We started from a nanobody of 121 residues, modelled with its CDR3 loop lying along a strand of the target and reaching toward the neighbouring helices. The target was a PqqD family chaperone of lasso peptide biosynthesis, from Actinomycetes.

The target's sequence was: MPLRPHMTLTETEQGMVLLDEASGRYWTLNATGAAVLRMLLDGDSVEDAVGTLRRRHPDSAERVTADVEAFVRSLRDAEVIVP

The starting nanobody was: EVQLLESGGGLVQPGGSLRLSCAASGFTVSDYAMSWVRQAPGKGPEWVSGISGRSGTPYYADSVKGRFTISRDNSKNTLYLQMNSLRAEDTAVYYCARMKYHGIWDELAYRGQGTLVTVSS

Computed backbone of the complex, before any changes:
Amino acid sequence: MPLRPHMTLTETEQGMVLLDEASGRYWTLNATGAAVLRMLLDGDSVEDAVGTLRRRHPDSAERVTADVEAFVRSLRDAEVIVP
Amino acid sequence: EVQLLESGGGLVQPGGSLRLSCAASGFTVSDYAMSWVRQAPGKGPEWVSGISGRSGTPYYADSVKGRFTISRDNSKNTLYLQMNSLRAEDTAVYYCARMKYHGIWDELAYRGQGTLVTVSS
Repeated sequence: MPLRPHMTLTETEQGMVLLDEASGRYWTLNATGAAVLRMLLDGDSVEDAVGTLRRRHPDSAERVTADVEAFVRSLRDAEVIVP
Repeated sequence: EVQLLESGGGLVQPGGSLRLSCAASGFTVSDYAMSWVRQAPGKGPEWVSGISGRSGTPYYADSVKGRFTISRDNSKNTLYLQMNSLRAEDTAVYYCARMKYHGIWDELAYRGQGTLVTVSS
């Protein structure tokens, strides 16, 4: 799930910053959010990323699922990822 | 009504220092992740620094790490950016921003009008 060319990705101590240079929108990701984005950029499906995080955070599995799906929806709505 | 008002920009020589302020109204600064973004003339925007809302933990782009310090003063409801060892490439309009929390990410929600910093000899 690659990013469009106008996107900039910056690693930080807290996680990651994803910036749309065309619109000025940006997302600041914590460690979990950065892990999700890395899995998606590496070719994992949303379902695979959710599965990986549910195993890492079993006590919050439903919240993890909802958060990942909302994150992907935000990126798709902003048209910053390639279908 | 959410408002963010940046101030403290100006003309400074290379190696100099400036302190930017972002006066917030309509919300409590410590309740939200906040950030600074800059845009040089004719360039795209660049994320500079952020501070988490819950813990108040600061973080920085590599280009400014060690030179810039983000902070907030809750009694004044104000976000600051202390900029030291300024370089010509730091010339930009600097924007204060409030983020919206979504669990594993924050998203830009509000941005001020900006304050111009010019670093020139």

Numbering is sequential along each chain and follows no antibody scheme. All structures and outcomes came from computational prediction, and none was confirmed by experiment.

In CDR3, the binder's I104, D106 and L108 paired their backbones with those of target N30, T28 and Y26, respectively. Binder I104 and W105 rested their side chains against the helices, while E107 formed a salt bridge with target R25. Around target Y26 gathered the binder's S35, V37, W47, M99 and L108. Elsewhere, CDR2 met the target loop running from T12 to Q14, and framework K65 made a salt bridge with target E13.

Each variant was compared with the best design up to that point, which I'll call the template. The swapped residue always belonged to the binder.

The first swap, D106->H in CDR3, made predicted binding weaker. D106 had been hydrogen bonded to target T28, backbone to backbone, and with histidine the model could not place the nanobody reliably. Histidine has the same backbone groups, so the old contact did not explain the loss, though the bulkier ring may have been hard to accommodate.

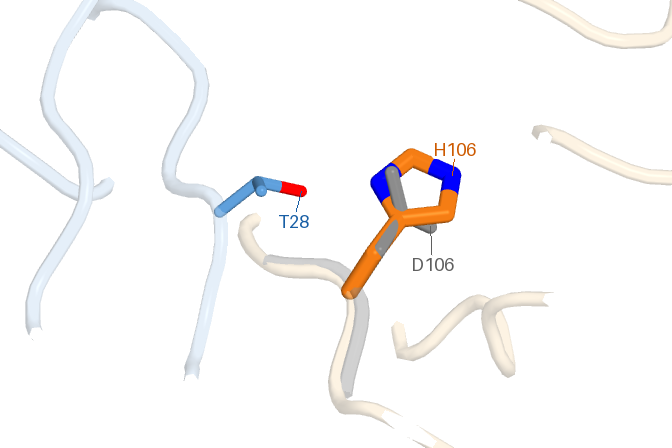
The D106->H swap beside target T28, with the old side chain in gray, the new one in orange and the target in blue. Throughout, dashed lines are the polar contacts of just the one model drawn; some don't hold up in repeat predictions, and the text doesn't count them.

Two residues away, I104->T brought a large predicted loss. Isoleucine had bonded to the backbone of target N30 and nestled among T32, G33, D67 and V68 in the target's helices. The variant yielded no trustworthy complex. Threonine is shorter and carries a hydroxyl, so it probably could not supply the same nonpolar packing.

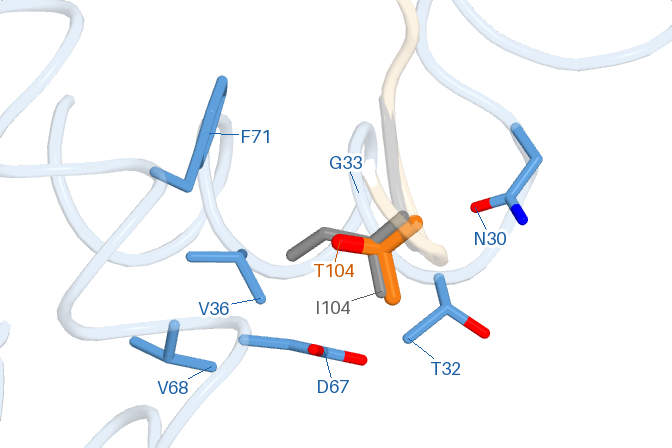
I104->T among target N30, T32, G33, D67 and V68.

With Y59->S, in CDR2, predicted affinity increased. The tyrosine had leaned on target T12 and Q14, whereas serine made no lasting contact with the target. Losing contacts does not in itself explain a gain; perhaps the large ring had sat awkwardly against that loop. This variant became the template.

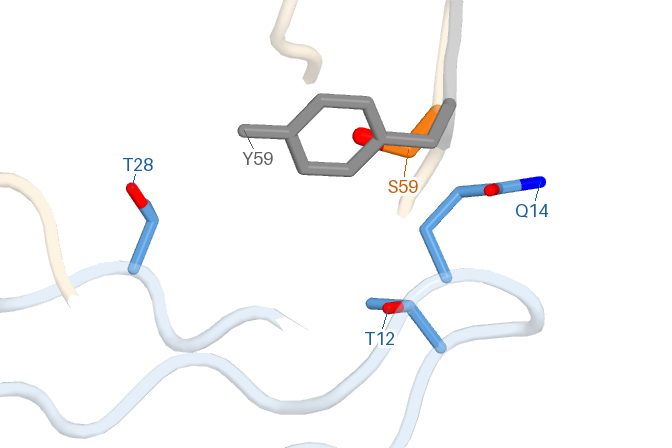
Y59->S near target T12, Q14 and T28.

Back in CDR3, G103->D left the nanobody much less likely to bind, by the model. Glycine had hydrogen bonded through its backbone to target N30, and the aspartate variant found no convincing placement. Glycine allows backbone angles that other residues strain to adopt, so a side chain may have disturbed the loop. A negative charge near target D67 could have added to the cost.

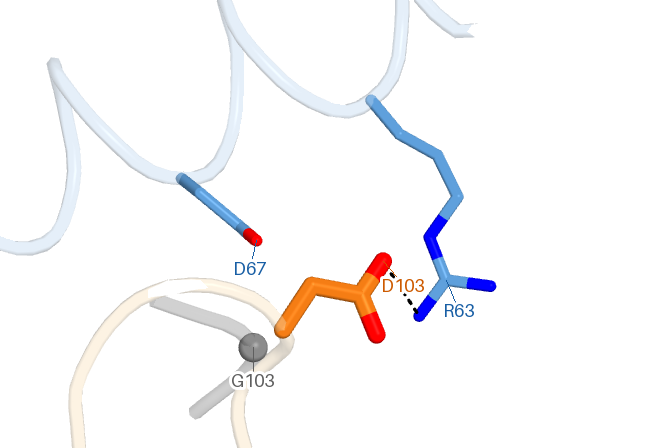
G103->D with target R63 and D67.

The swap D106->S left predicted binding essentially unchanged. Serine kept the backbone hydrogen bond that aspartate had made with target T28. Set beside the histidine result, this suggested that the position could do without its charge, provided the side chain stayed compact. The template retained D106.

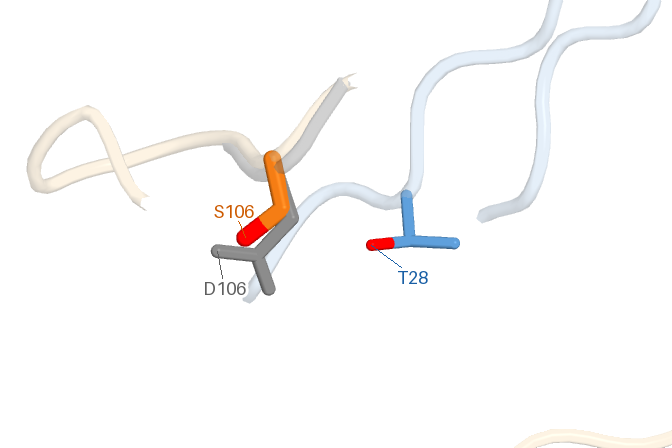
D106->S next to target T28.

Next door, E107->Y sharply decreased predicted affinity. Besides its salt bridge with target R25, the glutamate had lain against target W27 and hydrogen bonded to target S74. With tyrosine, the model was unsure where the nanobody belonged. A rigid, neutral ring was presumably a poor substitute for a flexible acid facing an arginine.

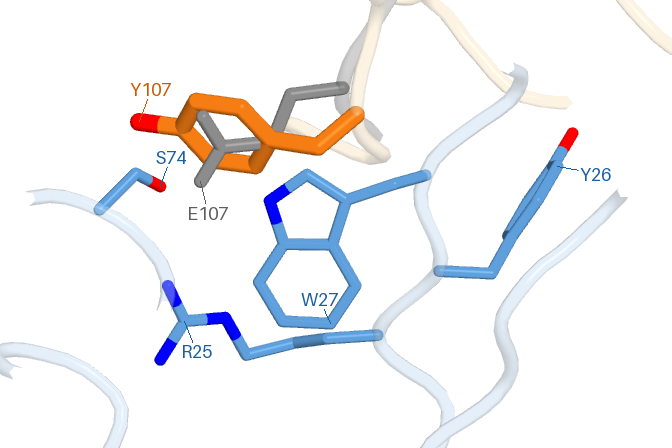
E107->Y alongside target R25, Y26, W27 and S74.

At the same position, E107->G made predicted binding far weaker. Glycine had no side chain to offer target R25, W27 or S74, and again no reliable complex emerged. Since both a large and a minimal replacement fared badly, the likeliest common cause was the loss of glutamate's own interactions.

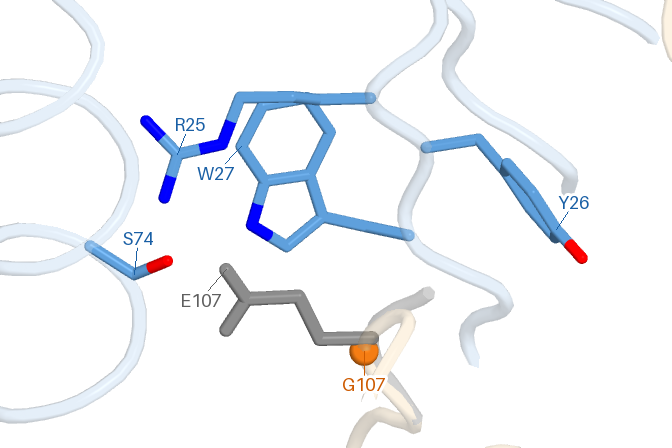
E107->G alongside target R25, Y26, W27 and S74.

Then came G103->F, a predicted loss. Phenylalanine preserved the backbone hydrogen bond to target N30, added another to target D67, and lay against target R63, V64 and D67. Binder I104 and W105 also gained hydrogen bonds to target D67, and framework P45 touched target G24. However, binder E107 lost its salt bridge with target R25 and its contact with target W27. The new contacts seem to have come at the expense of more valuable ones, and glycine stayed.

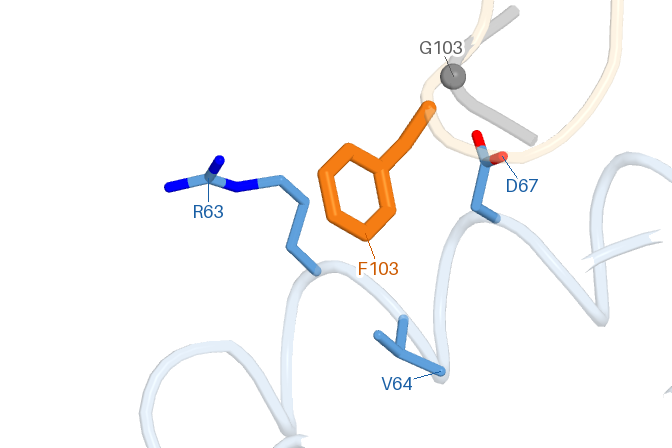
G103->F with target R63, V64 and D67.

With I104->V, the design was far less likely to bind, by the model. Isoleucine's seat among target T32, G33, D67 and V68 gave way to an uncertain placement of the whole nanobody. Valine is nonpolar and only one carbon shorter, which suggested that threonine's trouble had been at least partly a matter of reach.

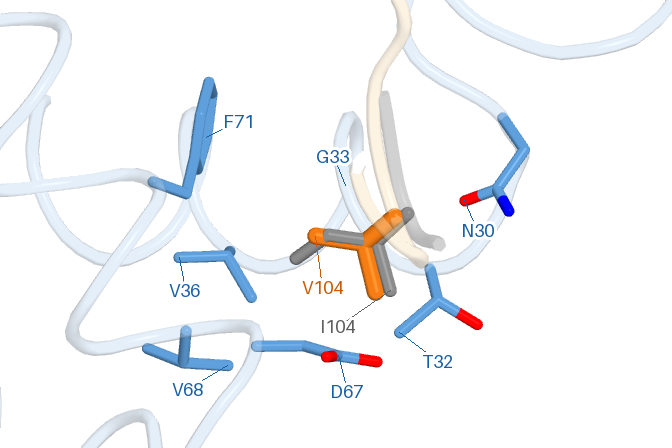
I104->V among target N30, T32, G33, D67 and V68.

Further along CDR3, L108->M decreased predicted affinity. Both leucine and methionine paired with the backbone of target Y26 and rested against that residue, so the contacts offered no clear explanation. Possibly the branched leucine fitted more snugly than the flexible methionine.

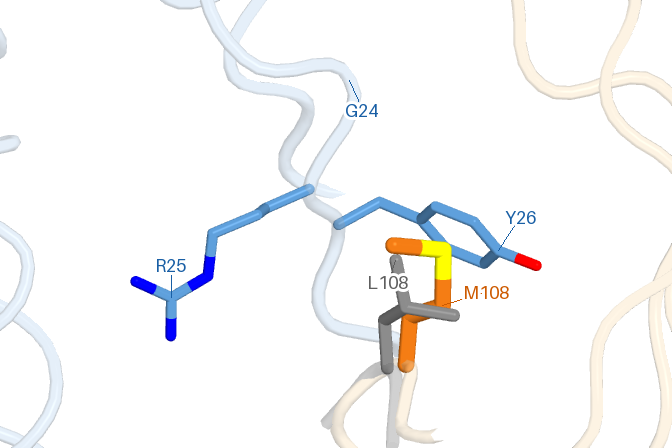
L108->M beside target G24, R25 and Y26.

Over in CDR1, S35->I produced a large predicted loss. Serine had both touched target Y26 and hydrogen bonded to it, and the isoleucine variant could not be positioned with any certainty. The swap removed a hydroxyl and added bulk beside the tyrosine, and either change could have been responsible.

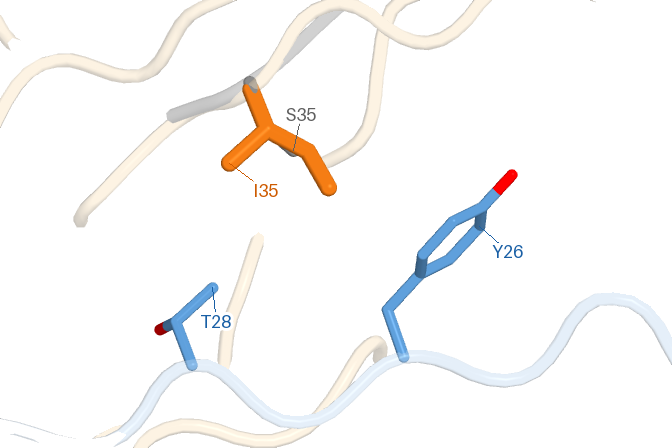
S35->I near target Y26 and T28.

The CDR3 swap W105->Y made predicted binding stronger. In the template, tryptophan had covered target W27, L29, A70, F71 and S74, a largely nonpolar patch where strand meets helix. Tyrosine kept all of those neighbours and added a hydrogen bond to the backbone of target A70. It probably benefited from combining an aromatic face with a well-placed hydroxyl. The template now carried Y59->S/W105->Y.

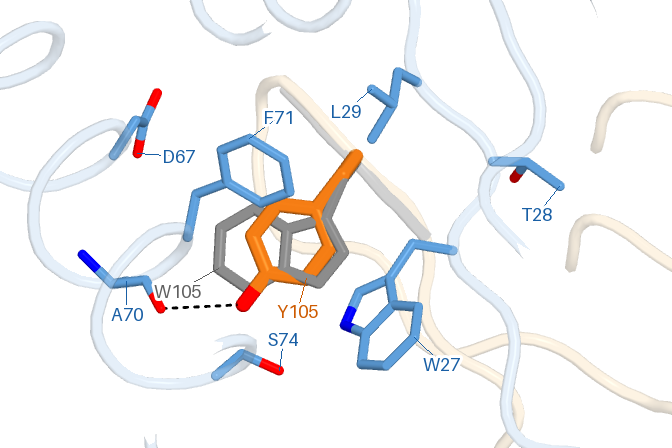
W105->Y amid target W27, L29, A70, F71 and S74.

In CDR2, P58->E made no appreciable difference to predicted affinity. Proline had only grazed target Q14, and glutamate found no consistent partner. A position on the fringe of the interface could apparently absorb even this change in shape and charge. The swap was not carried forward.

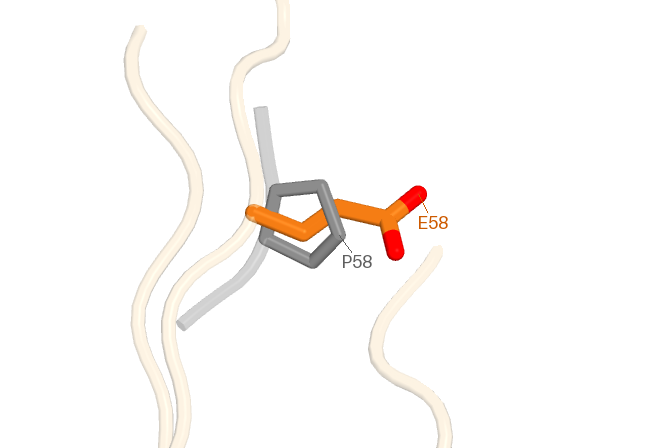
P58->E, with no target residue near enough to be drawn.

Tried on the template containing Y105, L108->M again weakened predicted binding. Methionine reproduced leucine's backbone bond and packing with target Y26, and framework P45 picked up a contact with target L19. The contacts still did not account for the loss, but the preference for leucine had now held in two backgrounds.

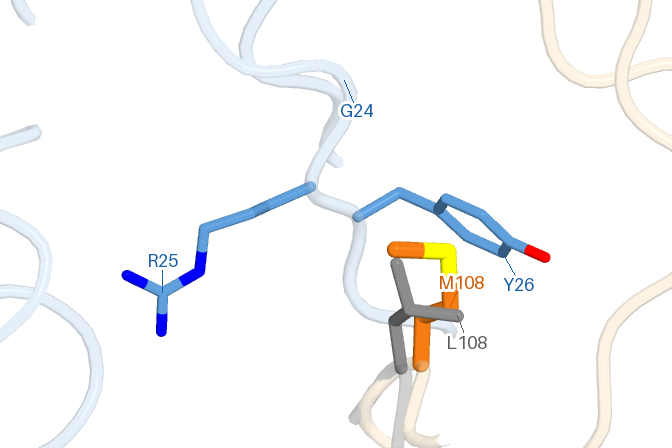
L108->M on the Y105 template, beside target G24, R25 and Y26.

The swap I104->L made the nanobody less likely to bind, by the model. Leucine kept the backbone bond with target N30 and the same target neighbours, here T32, G33, D67, V68 and F71. But binder Y105 lost its hydrogen bond to target A70 and its packing against A70 and S74, instead hydrogen bonding to target S74. Binder P45 also gained a contact with target L19. Leucine is the same size as isoleucine, so its different branching may have nudged the adjacent tyrosine out of place.

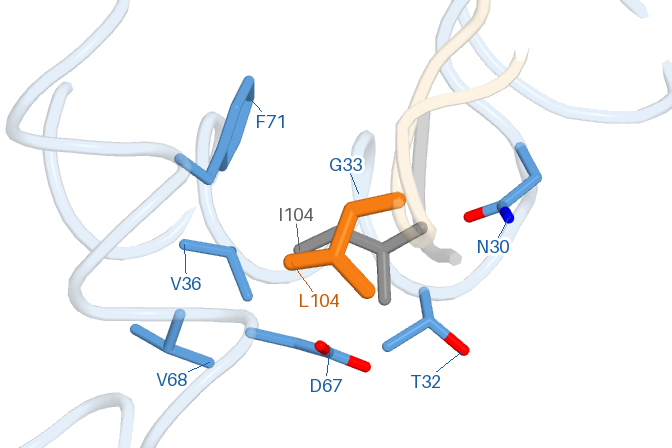
I104->L among target T32, G33, D67, V68 and F71.

Near the start of CDR3, K100->D gave a predicted gain. Neither lysine nor aspartate stayed in contact with the target, so direct contacts could not explain it. Reversing the charge may have steadied the loop or improved longer-range electrostatics. The template became Y59->S/K100->D/W105->Y.

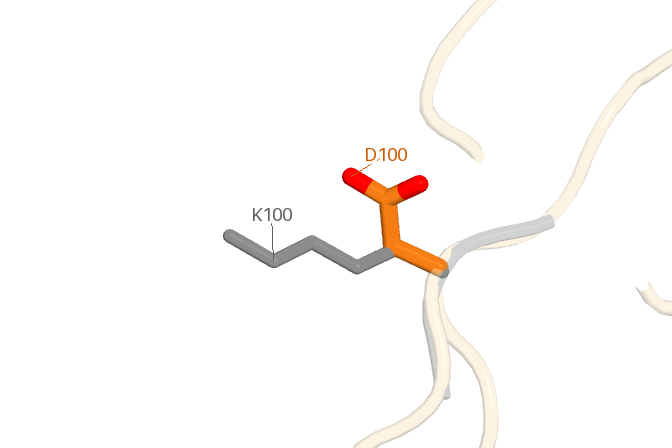
K100->D, with no target residue close enough to appear.

On that template, I104->V greatly decreased predicted affinity. This time there was a complex to inspect. Valine kept the backbone bond with target N30 and still touched target T32, G33 and D67, but it met target F71 in place of V68. Meanwhile binder Y105 lost both its packing and its hydrogen bond with target A70. As with leucine, the shape of residue 104 appeared to influence how its neighbour sat, and isoleucine stayed.

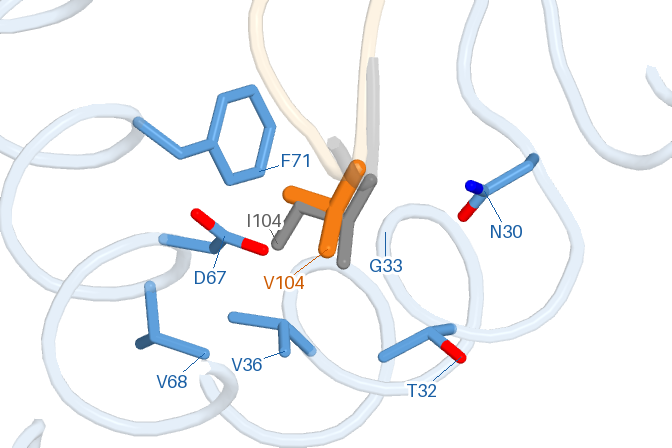
I104->V on the D100 template, among target T32, G33, D67, V68 and F71.

In CDR1, S35->A made predicted binding much weaker. Alanine still touched target Y26 but could not hydrogen bond to it, and a new hydrogen bond from binder D106 to target T28 did not make up the difference. Because alanine adds no bulk, this pointed to the missing hydroxyl as a cost shared with the isoleucine variant.

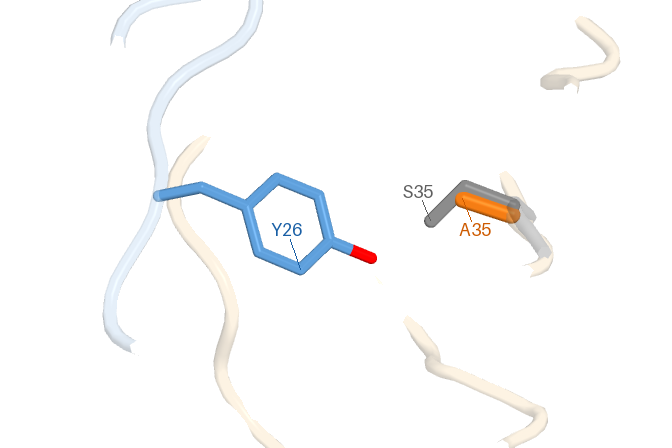
S35->A next to target Y26.

The CDR3 swap M99->S resulted in a large predicted loss. Methionine had pressed against target Y26, and with serine the model settled on no dependable arrangement. A short polar side chain probably left a gap in the nonpolar lining around that tyrosine. The template kept M99.

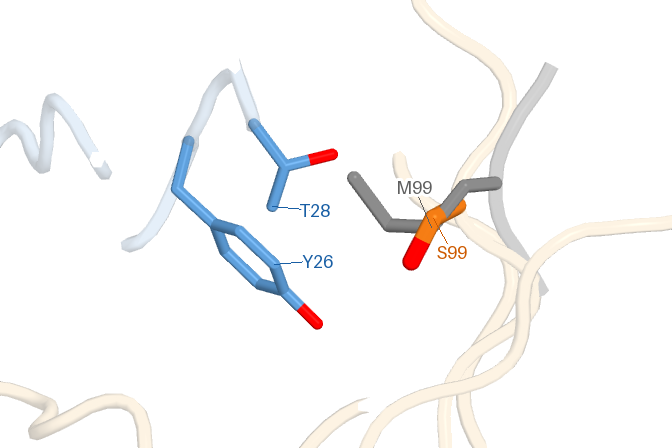
M99->S laid onto the earlier design's pose, with target Y26 and T28.

The best design overall was therefore Y59->S/K100->D/W105->Y. Its predicted binding was far stronger than that of the starting nanobody, and its interface was modelled with confidence.

Its sequence was: EVQLLESGGGLVQPGGSLRLSCAASGFTVSDYAMSWVRQAPGKGPEWVSGISGRSGTPSYADSVKGRFTISRDNSKNTLYLQMNSLRAEDTAVYYCARMDYHGIYDELAYRGQGTLVTVSS

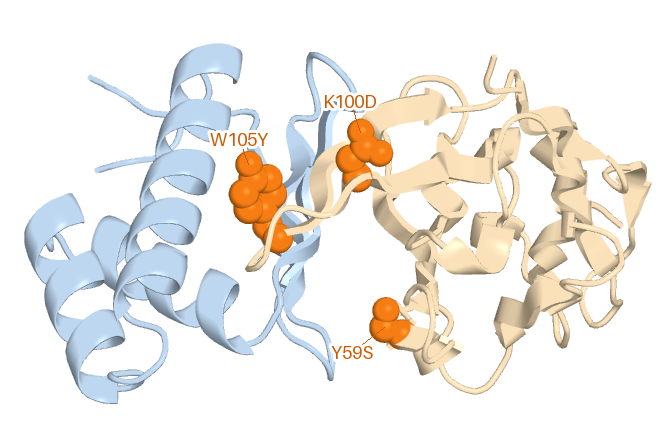
The whole final complex, with the target in pale blue, the binder in pale orange and the side chains that differ from the start as orange spheres.

So what did this target want from a binder? The predictions favoured a CDR3 whose backbone paired with the target from Y26 to N30, with closely fitted side chains along the way. Binder position 104 did best with isoleucine against the helices, where leucine cost something and the shorter valine and threonine cost a great deal. At 105 they preferred tyrosine, which covered the patch around target W27 and F71 while bonding to the backbone of target A70. At 107 they preferred glutamate, facing target R25 and S74. Glycine suited 103, and a compact aspartate or serine suited 106.

They also favoured a close enclosure for target Y26, with a hydrogen bond from binder S35 and nonpolar packing from M99 and L108. Framework V37 and W47 shared in that enclosure, though neither was varied. Away from the main contacts, the model preferred serine to tyrosine at binder position 59 and aspartate to lysine at 100, for reasons the contacts left open.

By these predictions, the things to avoid were shortening binder I104 or M99, giving up the hydroxyl of S35 or the acid of E107, replacing L108 with methionine, and adding bulk at 103 or 106. Extra contacts were no guarantee of a predicted gain, especially when they came at the expense of those the loop already made.